Client: My target is a CAP domain-containing protein from Comamonadaceae: MPAASPLVWNQRLFSAAAGHARDMATRNYFSHTSLDGRSLAQRVAAEGYLWTSVGENLAGGQATVDGVIAGWLSSPGHCSNLMSRQFEAVGVSCVRQAGSRFGHYWVMVLARP

The starting design is a 92-residue minibinder: MEPLSRREQRAVDRLEDELNRLFADEGISIEIEAAIMPPDERGREYYMVAVRIYDEDGNQTEVAYRVGPVRSAALFRFLRRIRRFFREAKAQ

In silico complex, binder last:
Amino acid sequence: MPAASPLVWNQRLFSAAAGHARDMATRNYFSHTSLDGRSLAQRVAAEGYLWTSVGENLAGGQATVDGVIAGWLSSPGHCSNLMSRQFEAVGVSCVRQAGSRFGHYWVMVLARP
Amino acid sequence: MEPLSRREQRAVDRLEDELNRLFADEGISIEIEAAIMPPDERGREYYMVAVRIYDEDGNQTEVAYRVGPVRSAALFRFLRRIRRFFREAKAQ
Repeated sequence: MPAASPLVWNQRLFSAAAGHARDMATRNYFSHTSLDGRSLAQRVAAEGYLWTSVGENLAGGQATVDGVIAGWLSSPGHCSNLMSRQFEAVGVSCVRQAGSRFGHYWVMVLARP
Repeated sequence: MEPLSRREQRAVDRLEDELNRLFADEGISIEIEAAIMPPDERGREYYMVAVRIYDEDGNQTEVAYRVGPVRSAALFRFLRRIRRFFREAKAQ
């Protein structure tokens, strides 16, 4: 059974996160599924990351990264930690869009090969 | 993607119901979606299992897994692993 590892920043996961955050913000929707129909898994694969597992957290409205991270860590039941010991890499992005439903759109993408 | 067998789908649905009962007091809802992925380059087929978690603040989480081989006990073993993780998370 693999041991838990610290998460390491990954540019490809950041790119997947940034692309999705931009899509949600500019097209004013909030979902793991892109408007073009792509799933989380497809977005990550499209950035060239070959995954066996992949995760995504979405948040809207928070103005700071610390507030977003605190919100995700305080989720009831600690469900966001369910698979954290299996992920090795992370990327986080935020896009601000005036006039949109949430104003700020946060995407965190996690994965392992 | 192809659908699961009725027996497989019932197992997914039962786990989803169980987890939603387990976490009812925590203000979250859980979805489990599973299906059979298109064959890979070597003709191998895997389940894709996605777990989604929604909270009262509108936050959403998805985790997806490649699980195989299809038409075997692999899906049922994986669902048991998911059940264990959520039960352990509740106990903490």

How does it sit?

Consultant: The structures and effects on binding are all computed predictions, not measurements. The binder's third strand pairs with a target strand, with backbone hydrogen bonds from binder Gln60, Glu62, Ala64 and Arg66 to target Leu58, Glu56, Val54 and Thr52. Binder Ile28, Ile53 and Phe85 rest against target Pro76, Cys79 and Leu82. Each mutant is compared with the parent sequence, the best design so far.

Client: How would you describe the impact of changing binder tyrosine 65 to leucine?

Consultant: Negligible, most likely, so the parent sequence stays. On the third strand, leucine sits against target Ser53 and Gln86, which tyrosine only grazes, but binder Phe85 loses its contact with target Leu82.

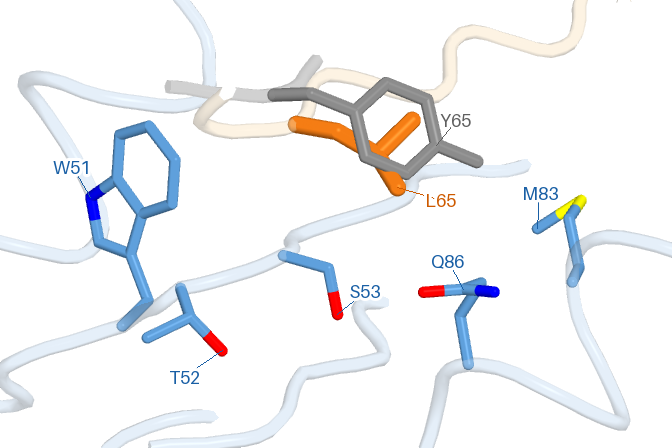
Tyrosine 65 to leucine, with the old side chain gray, the new one orange, and target residues including Ser53 and Gln86 blue. Here and below, any dashes link polar atoms that lie close in one sampled model; the description keeps to bonds found in a majority of the models.

Client: Does glutamate 26 to arginine improve binding, or is it a liability?

Consultant: Neither; it's predicted to be neutral and isn't kept. Neither side chain makes steady target contact from this first-helix position.

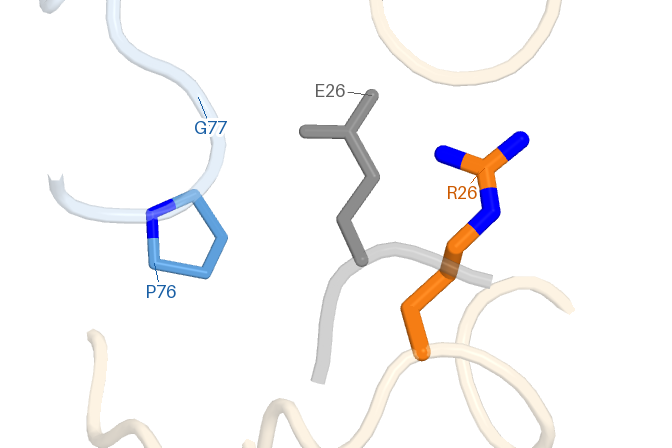
Glutamate 26 to arginine, with target Pro76 and Gly77.

Client: Does phenylalanine 86 to isoleucine make it bind better?

Consultant: No, predicted binding stays about the same, and phenylalanine remains. This second-helix position has no lasting hold on the target either way.

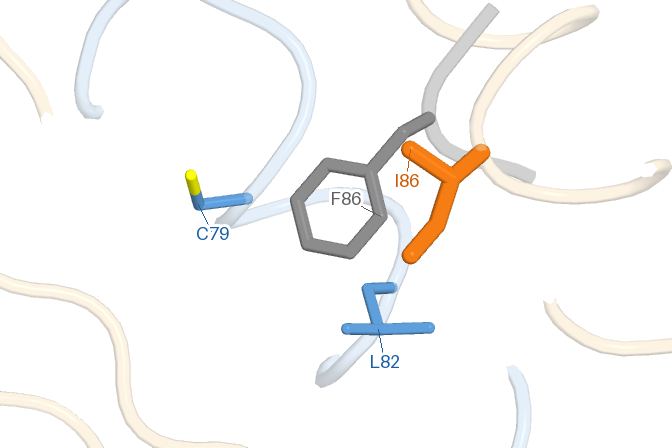
Phenylalanine 86 to isoleucine, with target Cys79 and Leu82.

Client: What is the impact of arginine 66 to asparagine?

Consultant: Probably negligible, so arginine stays. Both lie against target Trp51 and pair with the Thr52 backbone. Asparagine adds a hydrogen bond to the Trp51 backbone without apparent benefit.

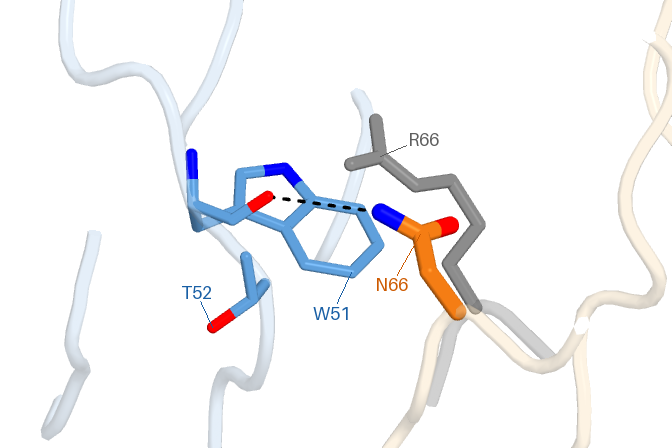
Arginine 66 to asparagine, with target Trp51 and Thr52.

Client: Is phenylalanine 85 to valine an improvement or a liability?

Consultant: It improves predicted binding and joins the parent sequence. From the second helix, phenylalanine rests on target Leu82, whereas valine only brushes Asn81. The contacts don't explain the gain.

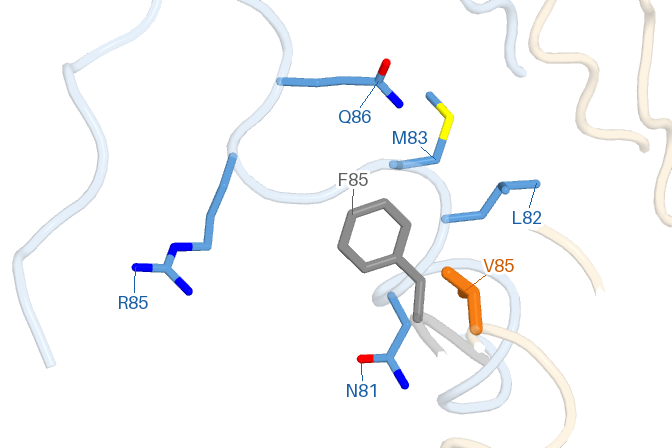
Phenylalanine 85 to valine, with target Asn81 and Leu82.

Client: Quick question: does asparagine 59 to tryptophan strengthen binding?

Consultant: Yes, predicted binding goes up, and the substitution is kept. Asparagine hardly reaches the target from the third strand, while tryptophan lies against target Ala59, Gln62, Gly71 and Trp72, plausibly burying more nonpolar surface. Nearby, binder Asp57 gains a salt bridge to target Arg101 and contact with Phe102, and binder Gly58 pairs with the backbone of target Gly60.

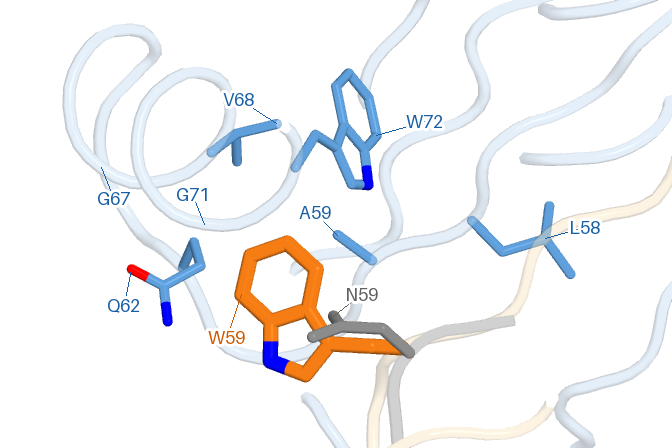
Asparagine 59 to tryptophan, with target Ala59, Gln62, Gly71 and Trp72.

Client: How would you describe the effect of glutamate 62 to proline?

Consultant: Strongly negative, most likely, so it's dropped. Glutamate lies against target His32 and Leu40, and its backbone hydrogen-bonds to His32 and Glu56. The mutant can't be reliably placed on the target. Proline lacks a backbone amide hydrogen, which may disrupt strand pairing.

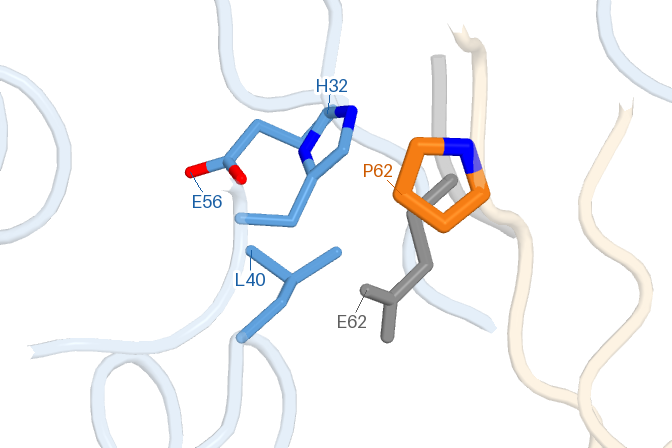
Glutamate 62 to proline, with target His32, Leu40 and Glu56.

Client: Does glutamate 62 to arginine help, or is it a liability?

Consultant: It's a large predicted liability and is discarded. Again, no dependable arrangement emerges. Arginine can form normal backbone bonds, so its extra length or reversed charge may be responsible.

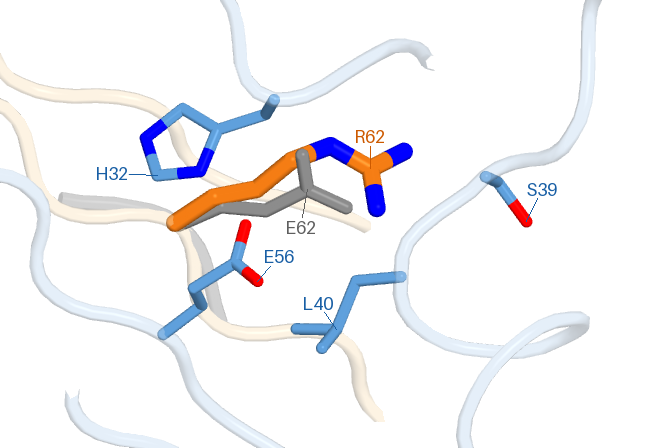
Glutamate 62 to arginine, with target His32, Ser39, Leu40 and Glu56.

Client: Does glutamate 62 to glycine make it bind better?

Consultant: No, it's expected to bind far worse, so glutamate stays. The backbone bonds survive, but side-chain packing against target His32 and Leu40 disappears, and binder Asp57 loses its partners. Strand pairing alone appears insufficient here.

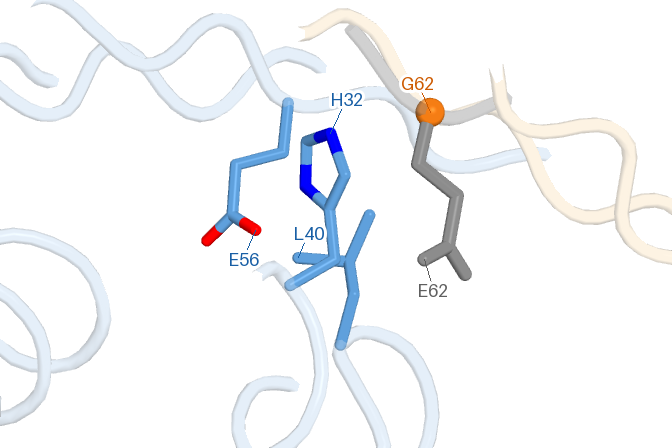
Glutamate 62 to glycine, with target His32, Leu40 and Glu56.

Client: What impact does glutamine 60 to methionine have?

Consultant: Positive, most likely, and it's carried forward. Methionine keeps the strand pairing and the contacts with target Phe30, His32 and Leu58, and adds Ser31. A flexible nonpolar chain probably suits Phe30 and Leu58 better than a polar amide does.

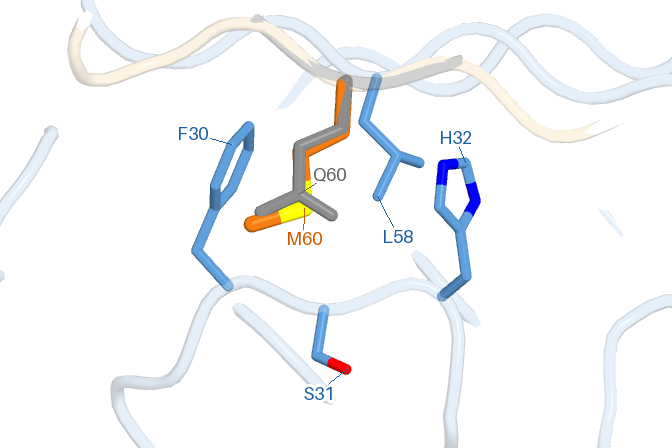
Glutamine 60 to methionine, with target Phe30, Ser31, His32 and Leu58.

Client: Does reverting valine 85 to phenylalanine help or hurt?

Consultant: It hurts predicted binding, so valine stays. Valine only skims target Leu82, while phenylalanine settles against Cys79 and other contacts appear elsewhere. Binder Arg66 does lose a hydrogen bond to target Trp51, but the cause is unclear.

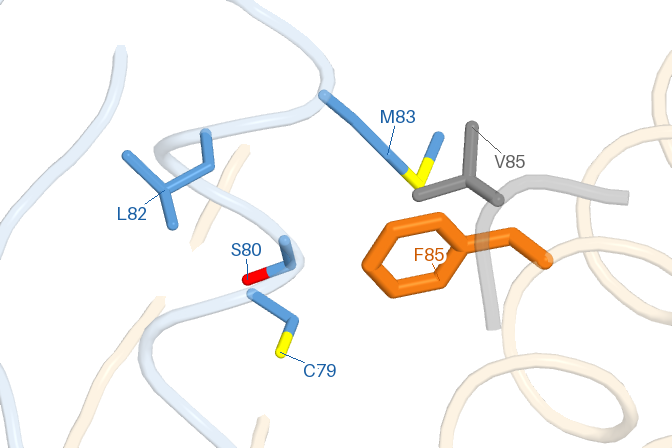
Valine 85 to phenylalanine, with target Cys79 and Leu82.

Client: Does glycine 58 to histidine improve binding?

Consultant: No, it's predicted to bind worse, and glycine remains. This loop position keeps its backbone bond to target Gly60. Histidine meets target Phe102 while binder Asp57 loses that contact, so it may displace its neighbour.

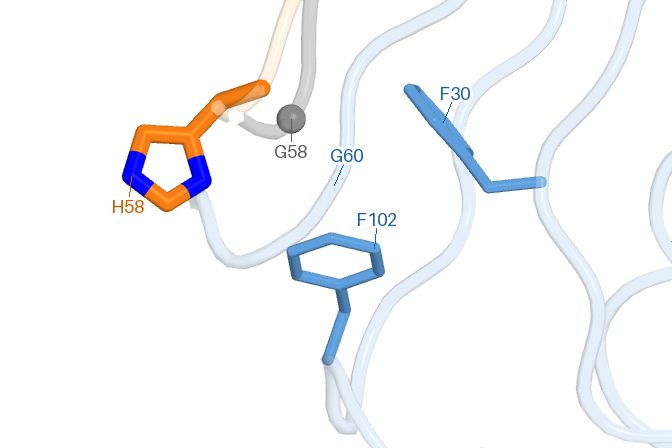
Glycine 58 to histidine, with target Phe30, Gly60 and Phe102.

Client: How would you describe the impact of tryptophan 59 to histidine?

Consultant: Very negative, most likely, so it isn't kept. The smaller ring only grazes target Ala59, Gly71 and Trp72, and binder Asp57 and Gly58 lose their target contacts. Tryptophan may therefore also steady that loop.

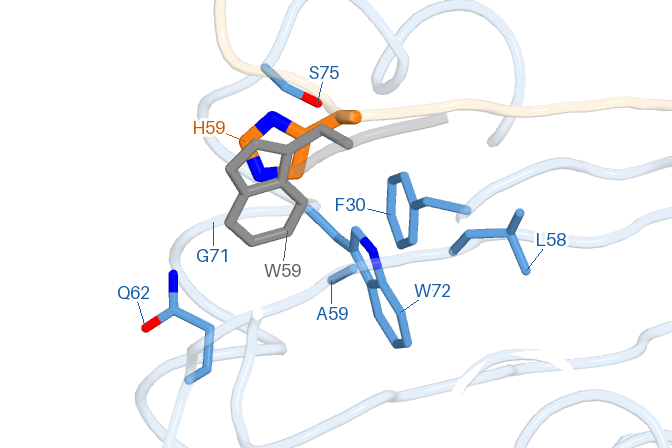
Tryptophan 59 to histidine, with target Leu58, Ala59, Gly71 and Trp72.

Client: Are methionine 1 to glutamine, glutamate 56 to arginine and threonine 61 to serine together an improvement or a liability?

Consultant: They improve predicted binding, and this mutant becomes the parent sequence. Position 1 makes no steady contact either way. On the second strand, arginine hydrogen-bonds to target Ser74 and the Gly71 backbone, where glutamate has no stable partner. Serine keeps threonine's bonds from the third strand to target His32 and Asn57, and binder Asp55 gains one to target Ser75. No single substitution can take the credit.

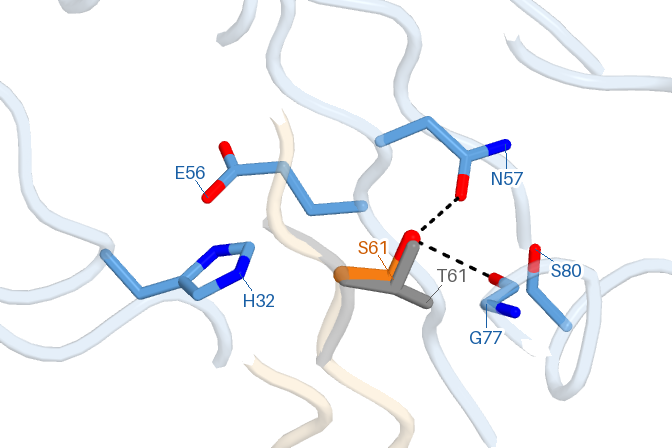
Threonine 61 to serine, with target His32 and Asn57.

Client: Does tryptophan 59 to asparagine make this version bind better?

Consultant: No, modelled binding is far worse, so tryptophan stays. Its broad contact shrinks to light touches on target Leu58, Ala59 and Trp72, and binder Asp55 and Arg56 lose their hydrogen bonds. The ring again seems to support its neighbours.

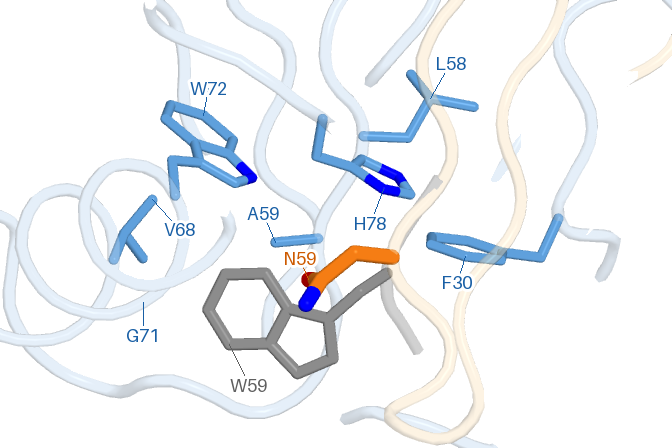
Tryptophan 59 to asparagine, with target Ala59, Val68, Gly71 and Trp72.

Client: What is the combined impact of isoleucine 28 to phenylalanine, aspartate 57 to asparagine and tyrosine 65 to glutamate?

Consultant: Negative, most likely, so none is kept. Loop position 28 still meets target Pro76, and glutamate adds a hydrogen bond to target Ser53. But uncharged asparagine loses the salt bridge to target Arg101 and the Phe102 contact, and binder Arg56 loses its bonds. Those losses may explain the decline, though the substitutions aren't separated.

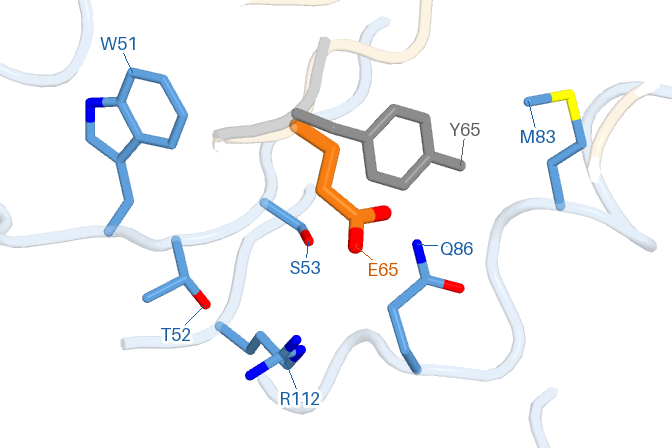
Tyrosine 65 to glutamate, with target Ser53, Gln86 and Arg112.

Client: Which design comes out best?

Consultant: The one carrying Gln1, Arg56, Trp59, Met60, Ser61 and Val85. It has a confidently modelled interface and is predicted to bind far better than the start: QEPLSRREQRAVDRLEDELNRLFADEGISIEIEAAIMPPDERGREYYMVAVRIYDRDGWMSEVAYRVGPVRSAALFRFLRRIRRVFREAKAQ

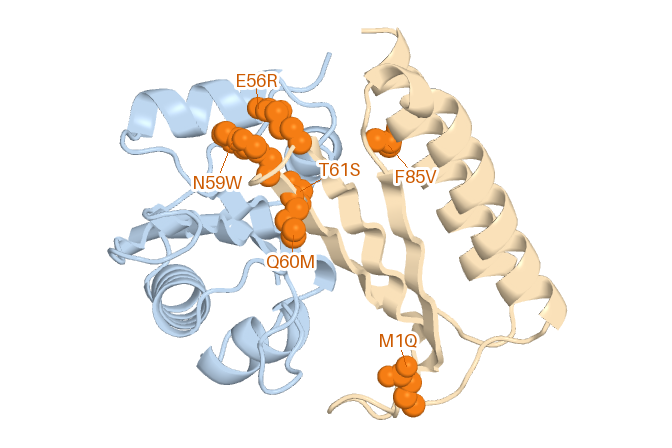
The final complex, with the target pale blue, the binder pale orange and the changed side chains as orange spheres.

Client: So what does this target want from a binder?

Consultant: The predictions favor a strand paired along target Thr52 to Leu58, with well-matched side chains. Binder position 59 wants tryptophan's large ring against target Ala59, Val68, Gly71 and Trp72. Position 60 prefers nonpolar methionine beside target Phe30 and Leu58, and position 62 wants glutamate against target His32 and Leu40.

Just before that strand, the favored design has Gly58, an acidic Asp57 facing target Arg101, and Arg56 hydrogen-bonding to target Gly71 and Ser74, though neither charged residue is changed on its own. At binder position 85, valine is favored over phenylalanine despite touching less, while the single substitutions at 26, 65, 66 and 86 matter little.

The predictions argue against histidine or asparagine at 59, histidine at 58, and proline, arginine or glycine at 62.